The site on this GNAT family N-acetyltransferase from Actinomycetes posed a problem of mixed chemistry. Nonpolar side chains lay among charged groups and exposed backbone, so a binder had to cover the greasy patches without stranding polar atoms away from water.

Target sequence: MDIDRVAELRRWEEAGAVWRVVGRTATSVTISLLSCDGGEQVGLFTSADPRVLDFLGDRVTSEE

Starting minibinder, 92 residues: PSRRERFYERYRQIAEDPEFREIAEEIRRIGEELAEKAEEEEDEFYENLFTAIYLMLDKLVKIKRSKGEARKRLERNLERNWEEILREYREN

A model of the two together, with the target as the first chain:
């Protein structure tokens, strides 16, 4: 079953939690999903999905 | 500590507050089930749901610290996400 990573990132943003890009290649991105205070990594994934890349744009954190 | 251990630590912190004890316990029970299934089946689906459940527990801390309209928005968002997670879990 494919996981909808854009929906997951939206869920993090809607919760007021933090995500950060911790790795990026030309075709993929690795994202750390952090707790609401940004102090703990709750999840981690790597994706080559163009929809994820488009969602992120140039951002490296949900905080800006 | 492992992610599962950190999840239990967060549960204990929240469950100390009587206002949140019942919801925190429900989240803990589902989270334990998801963590076990993720280990047994090596399935990203269960791993992803556990990650979402962990976020719900963390969001309760934020709700506890919030007031007024901000708190109400967080509570509605929690309810929506919780129902979505439970639906995904029960349907799969």
């Amino acid at each position: 079953m494919d996981i909808d990573r854009v929906a997951e990132l939206r869920r993090w943003e809607e919760a007021g939690a933090v995500w950060r890009v911790v790795g990026r290649t030309a075709t993929s991105v690795t994202i750390s999903l952090l707790s609401c205070d940004g102090g703990e990594q709750v999840g981690l994934f790597t994706s080559a999905d163009p929809r994820v890349l488009d969602f992120l744009g140039d951002r490296v954190t949900s905080e800006e | 500590p492992s992610r599962r251990e950190r999840f239990y630590e967060r549960y204990r912190q929240i469950a100390e507050d009587p206002e949140f004890r019942e919801i925190a316990e429900e989240i803990r029970r589902i989270g334990e089930e998801l963590a076990e299934k993720a280990e047994e089946e090596e399935d990203e689906f269960y791993e992803n749901l556990f990650t979402a459940i962990y976020l719900m527990l963390d969001k309760l801390v934020k709700i506890k610290r919030s007031k007024g309209e901000a708190r109400k928005r967080l509570e509605r968002n929690l309810e929506r996400n919780w129902e979505e997670i439970l639906r995904e879990y029960r349907e799969n």

All structures and binding effects were evaluated in silico rather than measured.

The binder's third helix supplied most of the starting interface. Its first helix met target Glu40 to Val42, and its fourth reached target Arg11 and Glu14. Each candidate made one or more swaps in the best design so far and was compared with it.

The first candidate carried K59L, replacing a third-helix lysine that rested against target Ala15. The modeled complex suggested that the swap tightened binding, and it was kept. Leu59 still met Ala15, while binder Lys62 gained a hydrogen bond to that alanine's backbone and binder Asn81 gained one to target Arg11. Leucine probably suited the alanine's methyl group better than a charged side chain did.

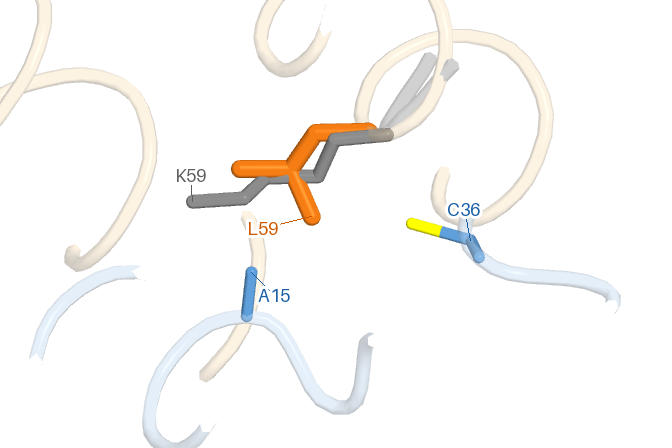
K59L near target Ala15 and Cys36, with the old side chain gray, the new one orange and target residues blue. In every panel, a dashed line is a polar contact in that particular model; a bond that most other predictions lack is treated as absent in the text.

T51S removed a methyl group from a third-helix threonine touching target Trp12 and Val42. With it in place, predicted binding was weaker, so threonine stayed. Ser51 hydrogen-bonded to the Val42 backbone but no longer reached Trp12, and binder Asn48 lost its bond to target Glu8. In this setting the new bond apparently did not repay the losses.

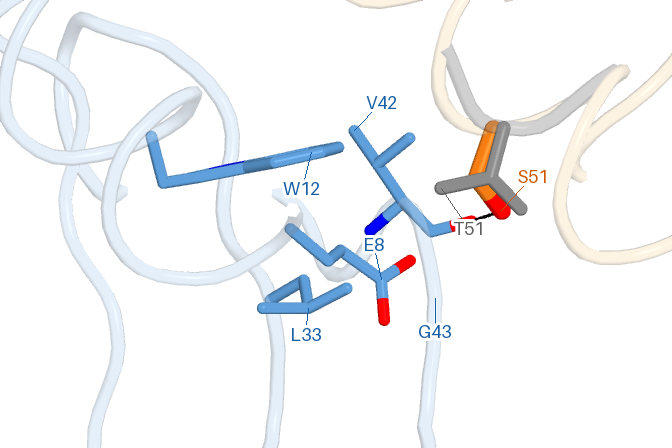
T51S among target Glu8, Trp12 and Val42.

The next candidate combined T51S with R3K and N77K. Binder Arg3, in the first helix, had bonded to the backbone of target Val42, and binder Asn77, in the fourth, to that of target Glu14. Our model suggested that the set hindered recognition, and it was dropped. Lys3 preserved the arginine's contacts, but Lys77 lost its backbone bond, and Ser51 traded its packing for a bond to Val42. Binder Lys62 also released the backbone of target Ala15 and Gly16. These losses may have outweighed a new salt bridge from binder Glu88 to target Arg11.

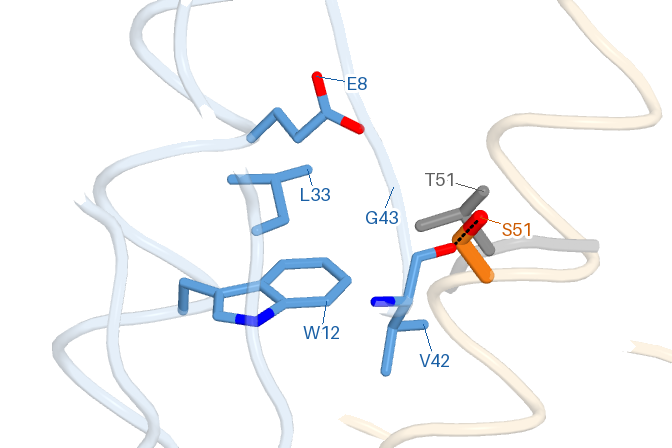
T51S from the triple swap, near target Glu8, Trp12 and Val42.

E84Q neutralized a fourth-helix glutamate that formed a salt bridge with target Arg11. When it was introduced, predicted binding held steady, and the swap was not adopted. Gln84 only grazed the arginine, suggesting that the bridge contributed little, as is common for ion pairs exposed to water.

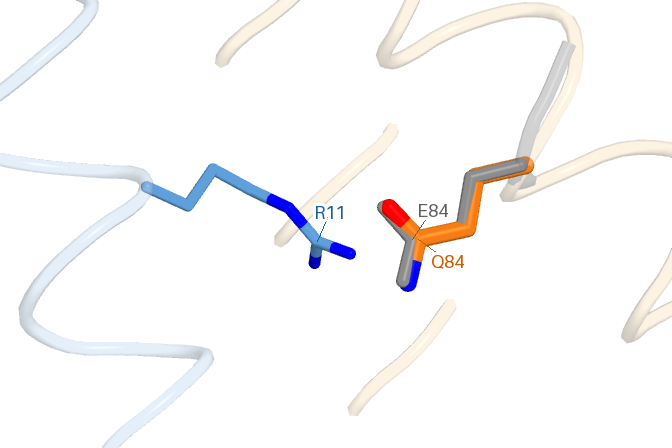
E84Q beside target Arg11.

R6E reversed the charge of a first-helix arginine that paired with target Glu40 and bonded to the backbone of target Gln41. The modeled complex pointed to looser binding, so arginine stayed. Glu6 still touched Glu40 but made neither polar interaction, and the neighboring carboxylates probably repelled each other.

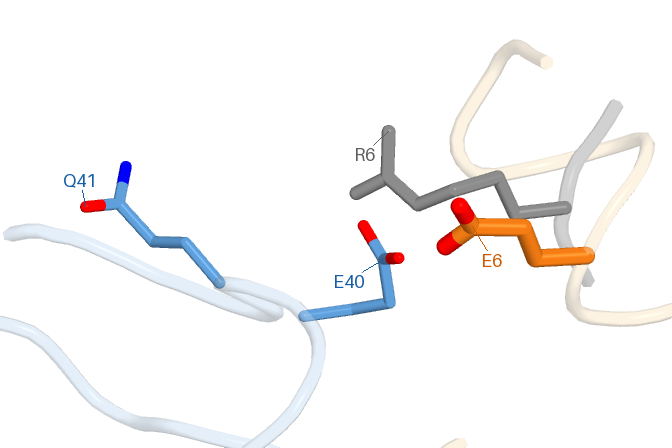
R6E facing target Glu40 and Gln41.

R6I replaced the same arginine, alongside D58S and N81S. Third-helix Asp58 had lain against target Ser35 and Cys36, bonding to the cysteine's backbone, and fourth-helix Asn81 had bonded to target Arg11. With these swaps in place, computed binding was weaker, and none was kept. Each new side chain retained some packing but lost its predecessor's polar interactions. Gains elsewhere, including a salt bridge from binder Arg10 to target Asp37, seemingly could not compensate, though no single swap could be blamed.

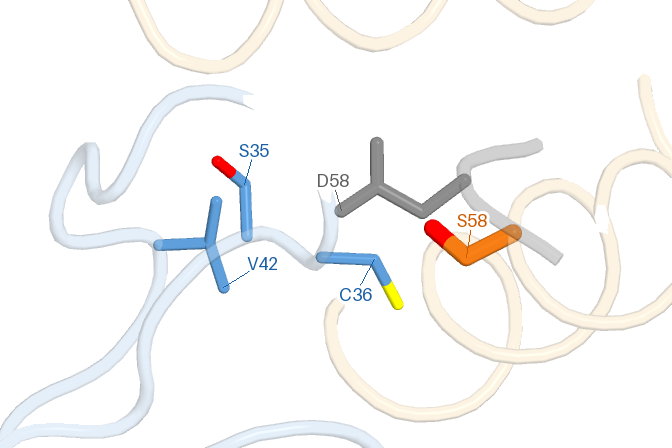
D58S near target Ser35, Cys36 and Val42.

E44Y put a ring in place of a third-helix glutamate that touched target Ile3 and paired with target Arg5. Our model suggested that this hindered recognition, and glutamate remained. Tyr44 hardly reached Ile3, so it apparently gave up the salt bridge without earning any packing in return.

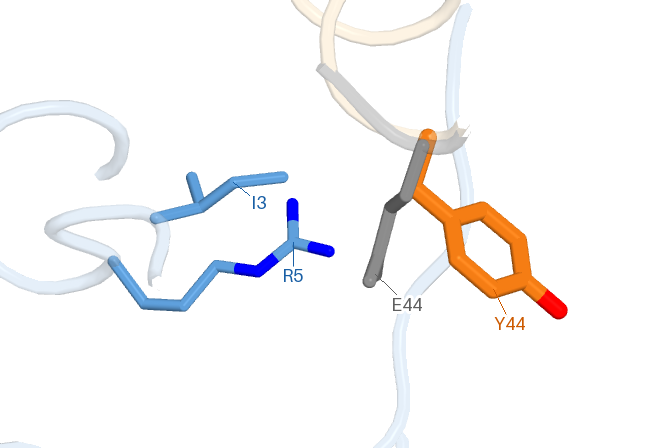
E44Y beside target Ile3 and Arg5.

A52W greatly enlarged a third-helix alanine lying against target Arg11. On introducing it, we saw tighter predicted binding, and it joined K59L in the best design so far. Trp52 lay against the arginine, which lost its hydrogen bond to binder Asn81 and its salt bridge to binder Glu84. A broad indole can cover an arginine's chain and attract its positive charge, which plausibly outweighed those losses.

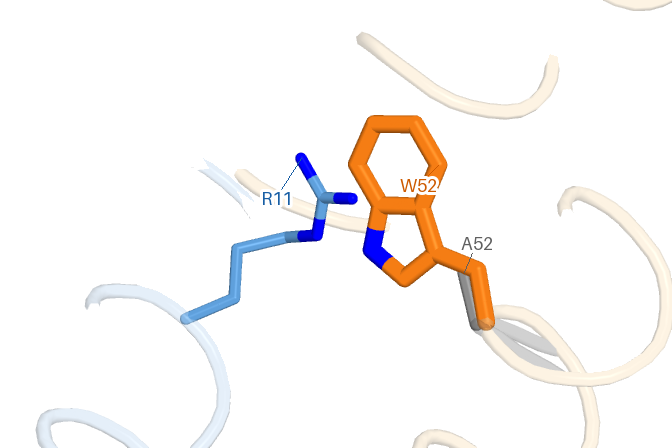
A52W beside target Arg11.

W52I then exchanged that indole on target Arg11 for a branched aliphatic group. The modeled complex suggested that binding loosened, so tryptophan stayed. Ile52 still touched the arginine, and the polar links from binder Asn81 and Glu84 returned. Their failure to compensate implied that the ring's size or aromatic character mattered more than greasiness alone.

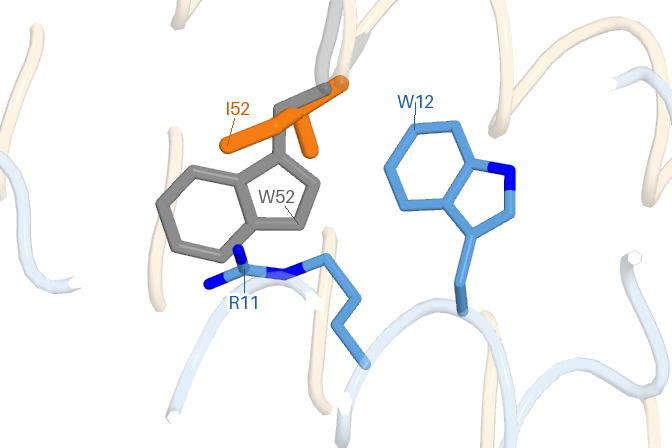
W52I near target Arg11 and Trp12.

T51S came up again, now next to binder Trp52, with the threonine still touching target Trp12 and Val42. With serine in place, predicted binding was about the same, and the swap was not retained. Ser51 again traded Trp12 for a bond to the Val42 backbone. This time binder Asn48 held on to target Glu8, which might explain the milder result.

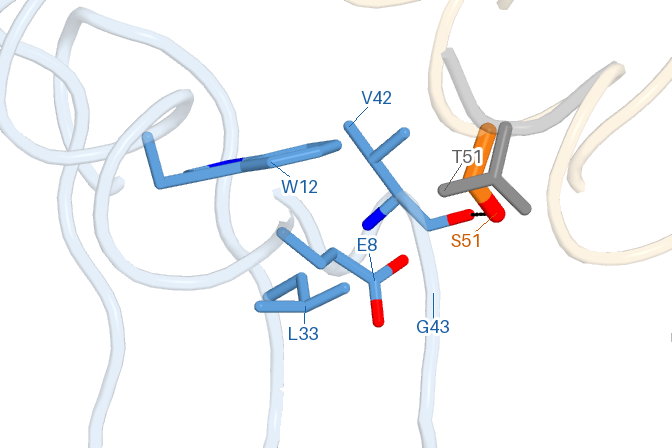
T51S in the Trp52 binder, among target Glu8, Trp12 and Val42.

E44K, L55F and K62P altered the third helix together. Glu44 had paired with target Arg5, Leu55 had nestled against target Trp12 and Ala15, and Lys62 had contacted target Ala15 and Cys36. Our model suggested that recognition was severely hindered, and the candidate was discarded. No reliable bound arrangement emerged, so new contacts could not be read. Charge repulsion, crowding by phenylalanine and helix disruption by proline were all possible causes.

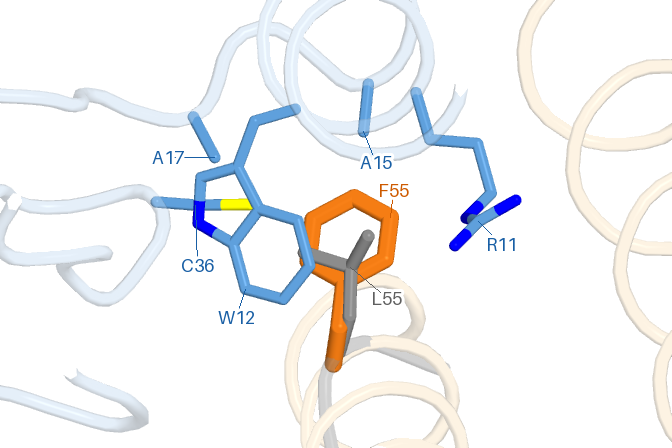
L55F laid onto the earlier design's pose, near target Arg11, Trp12 and Ala15.

Another candidate joined L55I, at that same leucine, with F45E and L74V. Third-helix Phe45 had covered target Met1, while fourth-helix Leu74 had only brushed target Ala15. Introducing them gave far looser predicted binding, and all were dropped. Glu45 stayed against Met1, Ile55 met target Trp12 and Ala17 but left Ala15, and Val74 made no lasting contact. A charge beside methionine or altered branching at position 55 could have been costly, but the effects were not separated.

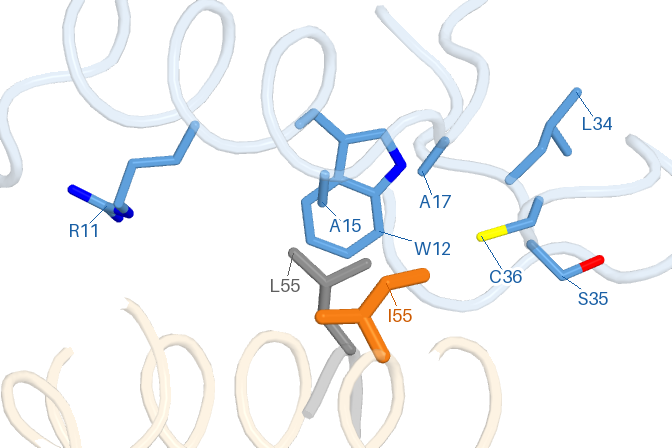
L55I among target Trp12, Ala15 and Ala17.

N81F replaced the fourth-helix asparagine, which by then only skimmed target Arg11. The modeled complex indicated looser binding, so asparagine stayed. Phe81 spread across target Arg11, Glu14 and Ala15, while binder Lys62 lost its bond to the Ala15 backbone. The added packing brought no net benefit, and the contacts did not clearly explain why.

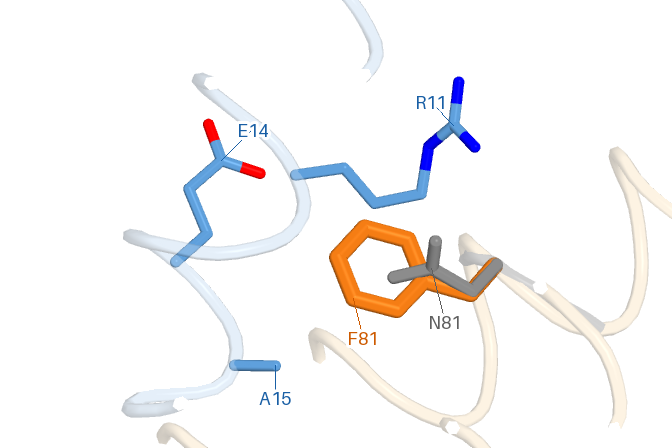
N81F near target Arg11, Glu14 and Ala15.

L55R, on its own, replaced the binder leucine seated against target Trp12 and Ala15. With it in place, predicted binding was far weaker, and leucine was retained. The model could not settle on a trustworthy complex. A long, charged side chain was probably hard to accommodate on this nonpolar patch, especially beside the positive target Arg11.

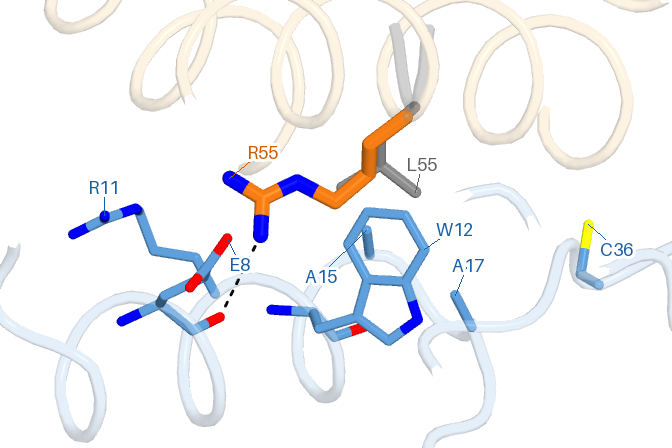
L55R among target Arg11, Trp12 and Ala15.

E44D, F45L and L59F came together in the third helix, where the old residues touched target Ile3 and Arg5, target Met1, and target Ala15, respectively. Our model suggested poorer recognition, and the set was dropped. Asp44 lost the salt bridge and Leu45 had no stable partner. Phe59 added target Glu14 and nearby packing grew, but binder Lys62 lost its bond to Ala15. The shortened side chains may have surrendered more than the new ring recovered.

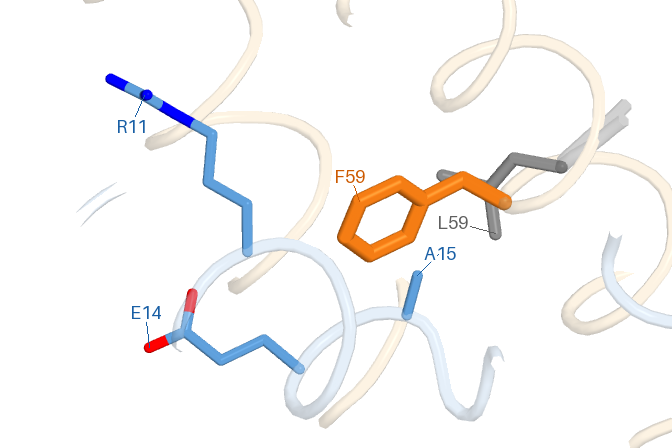
L59F near target Arg11, Glu14 and Ala15.

F45Y, N48H and T51S changed successive turns of the third helix. Phe45 had touched target Met1, Asn48 target Ile3 and Glu8, and Thr51 target Trp12 and Val42. When they were introduced, predicted binding tightened, and all three were carried forward. Tyr45 reached Ile3 as well as Met1, His48 kept the asparagine's contacts while adding packing against Glu8, and Ser51 bonded to the Val42 backbone. Binder Asn81 also regained its bond to target Arg11. Fuller coverage of the target's N-terminal region was a plausible cause, although no swap could be credited alone.

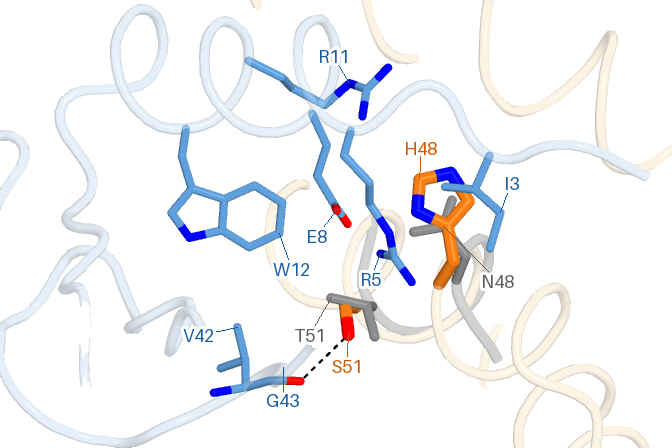
N48H and T51S among target Ile3, Glu8, Trp12 and Val42.

N81F recurred in this new setting, where the asparagine was hydrogen-bonded to target Arg11. The modeled complex suggested essentially unchanged binding, and the swap was left out. Phe81 leaned on target Arg11 and Glu14, and binder Lys62 again lost its backbone bond. New salt bridges, from binder Arg80 to target Glu14 and binder Glu84 to target Arg11, may have offset the cost seen earlier.

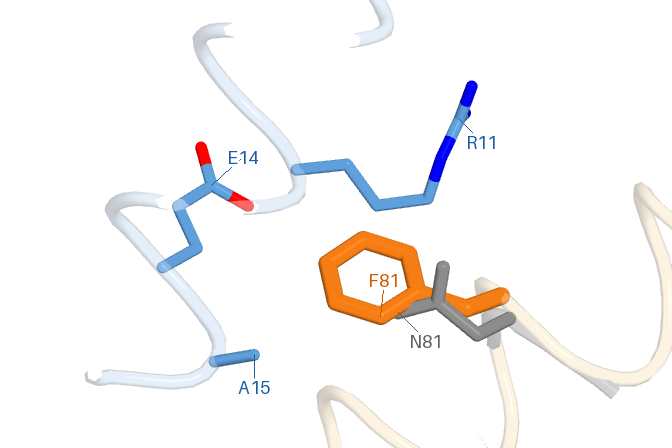
N81F in the His48 binder, near target Arg11, Glu14 and Ala15.

Y54F removed the hydroxyl from a third-helix tyrosine resting on target Val42. With it in place, predicted binding was about the same, and tyrosine stayed. Phe54 made the same contact, suggesting that the ring did the work.

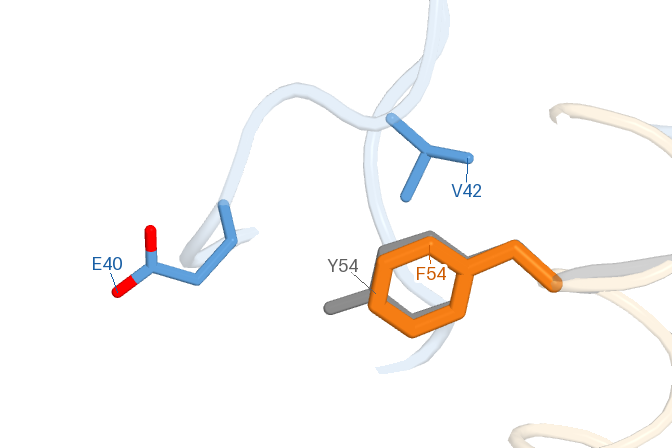
Y54F beside target Glu40 and Val42.

The best design overall carried F45Y, N48H, T51S, A52W and K59L. It was predicted to bind far better than the starting design, through a confidently modeled interface.

Final sequence: PSRRERFYERYRQIAEDPEFREIAEEIRRIGEELAEKAEEEEDEYYEHLFSWIYLMLDLLVKIKRSKGEARKRLERNLERNWEEILREYREN

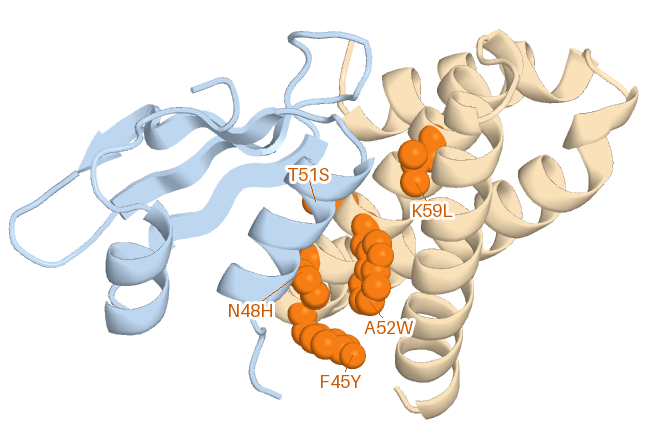
The final complex, with the target pale blue, the binder pale orange and side chains that differ from the start as orange spheres.

The predictions favored a binder whose third helix presented a nonpolar center: leucine at 55 against target Trp12 and Ala15, leucine at 59 against that same alanine, and a broad aromatic at 52 over target Arg11. They also favored binder Tyr45, His48 and Ser51 as a group, covering target Met1, Ile3 and Glu8 and bonding to the backbone of target Val42. Serine at 51 had offered no gain alone.

Around that center, the model preferred complementary charges with enough reach, namely binder Glu44 for target Arg5 and binder Arg6 for target Glu40. Binder Arg3, Asp58, Lys62 and Asn77 supplied hydrogen bonds to the target's backbone, though none was tested singly. The charge at binder position 84 and the hydroxyl at 54 appeared dispensable. The predictions argued against arginine at 55 most clearly, and also against an acid at 6, tyrosine at 44 and isoleucine in place of Trp52, while phenylalanine at 81 was neutral at best.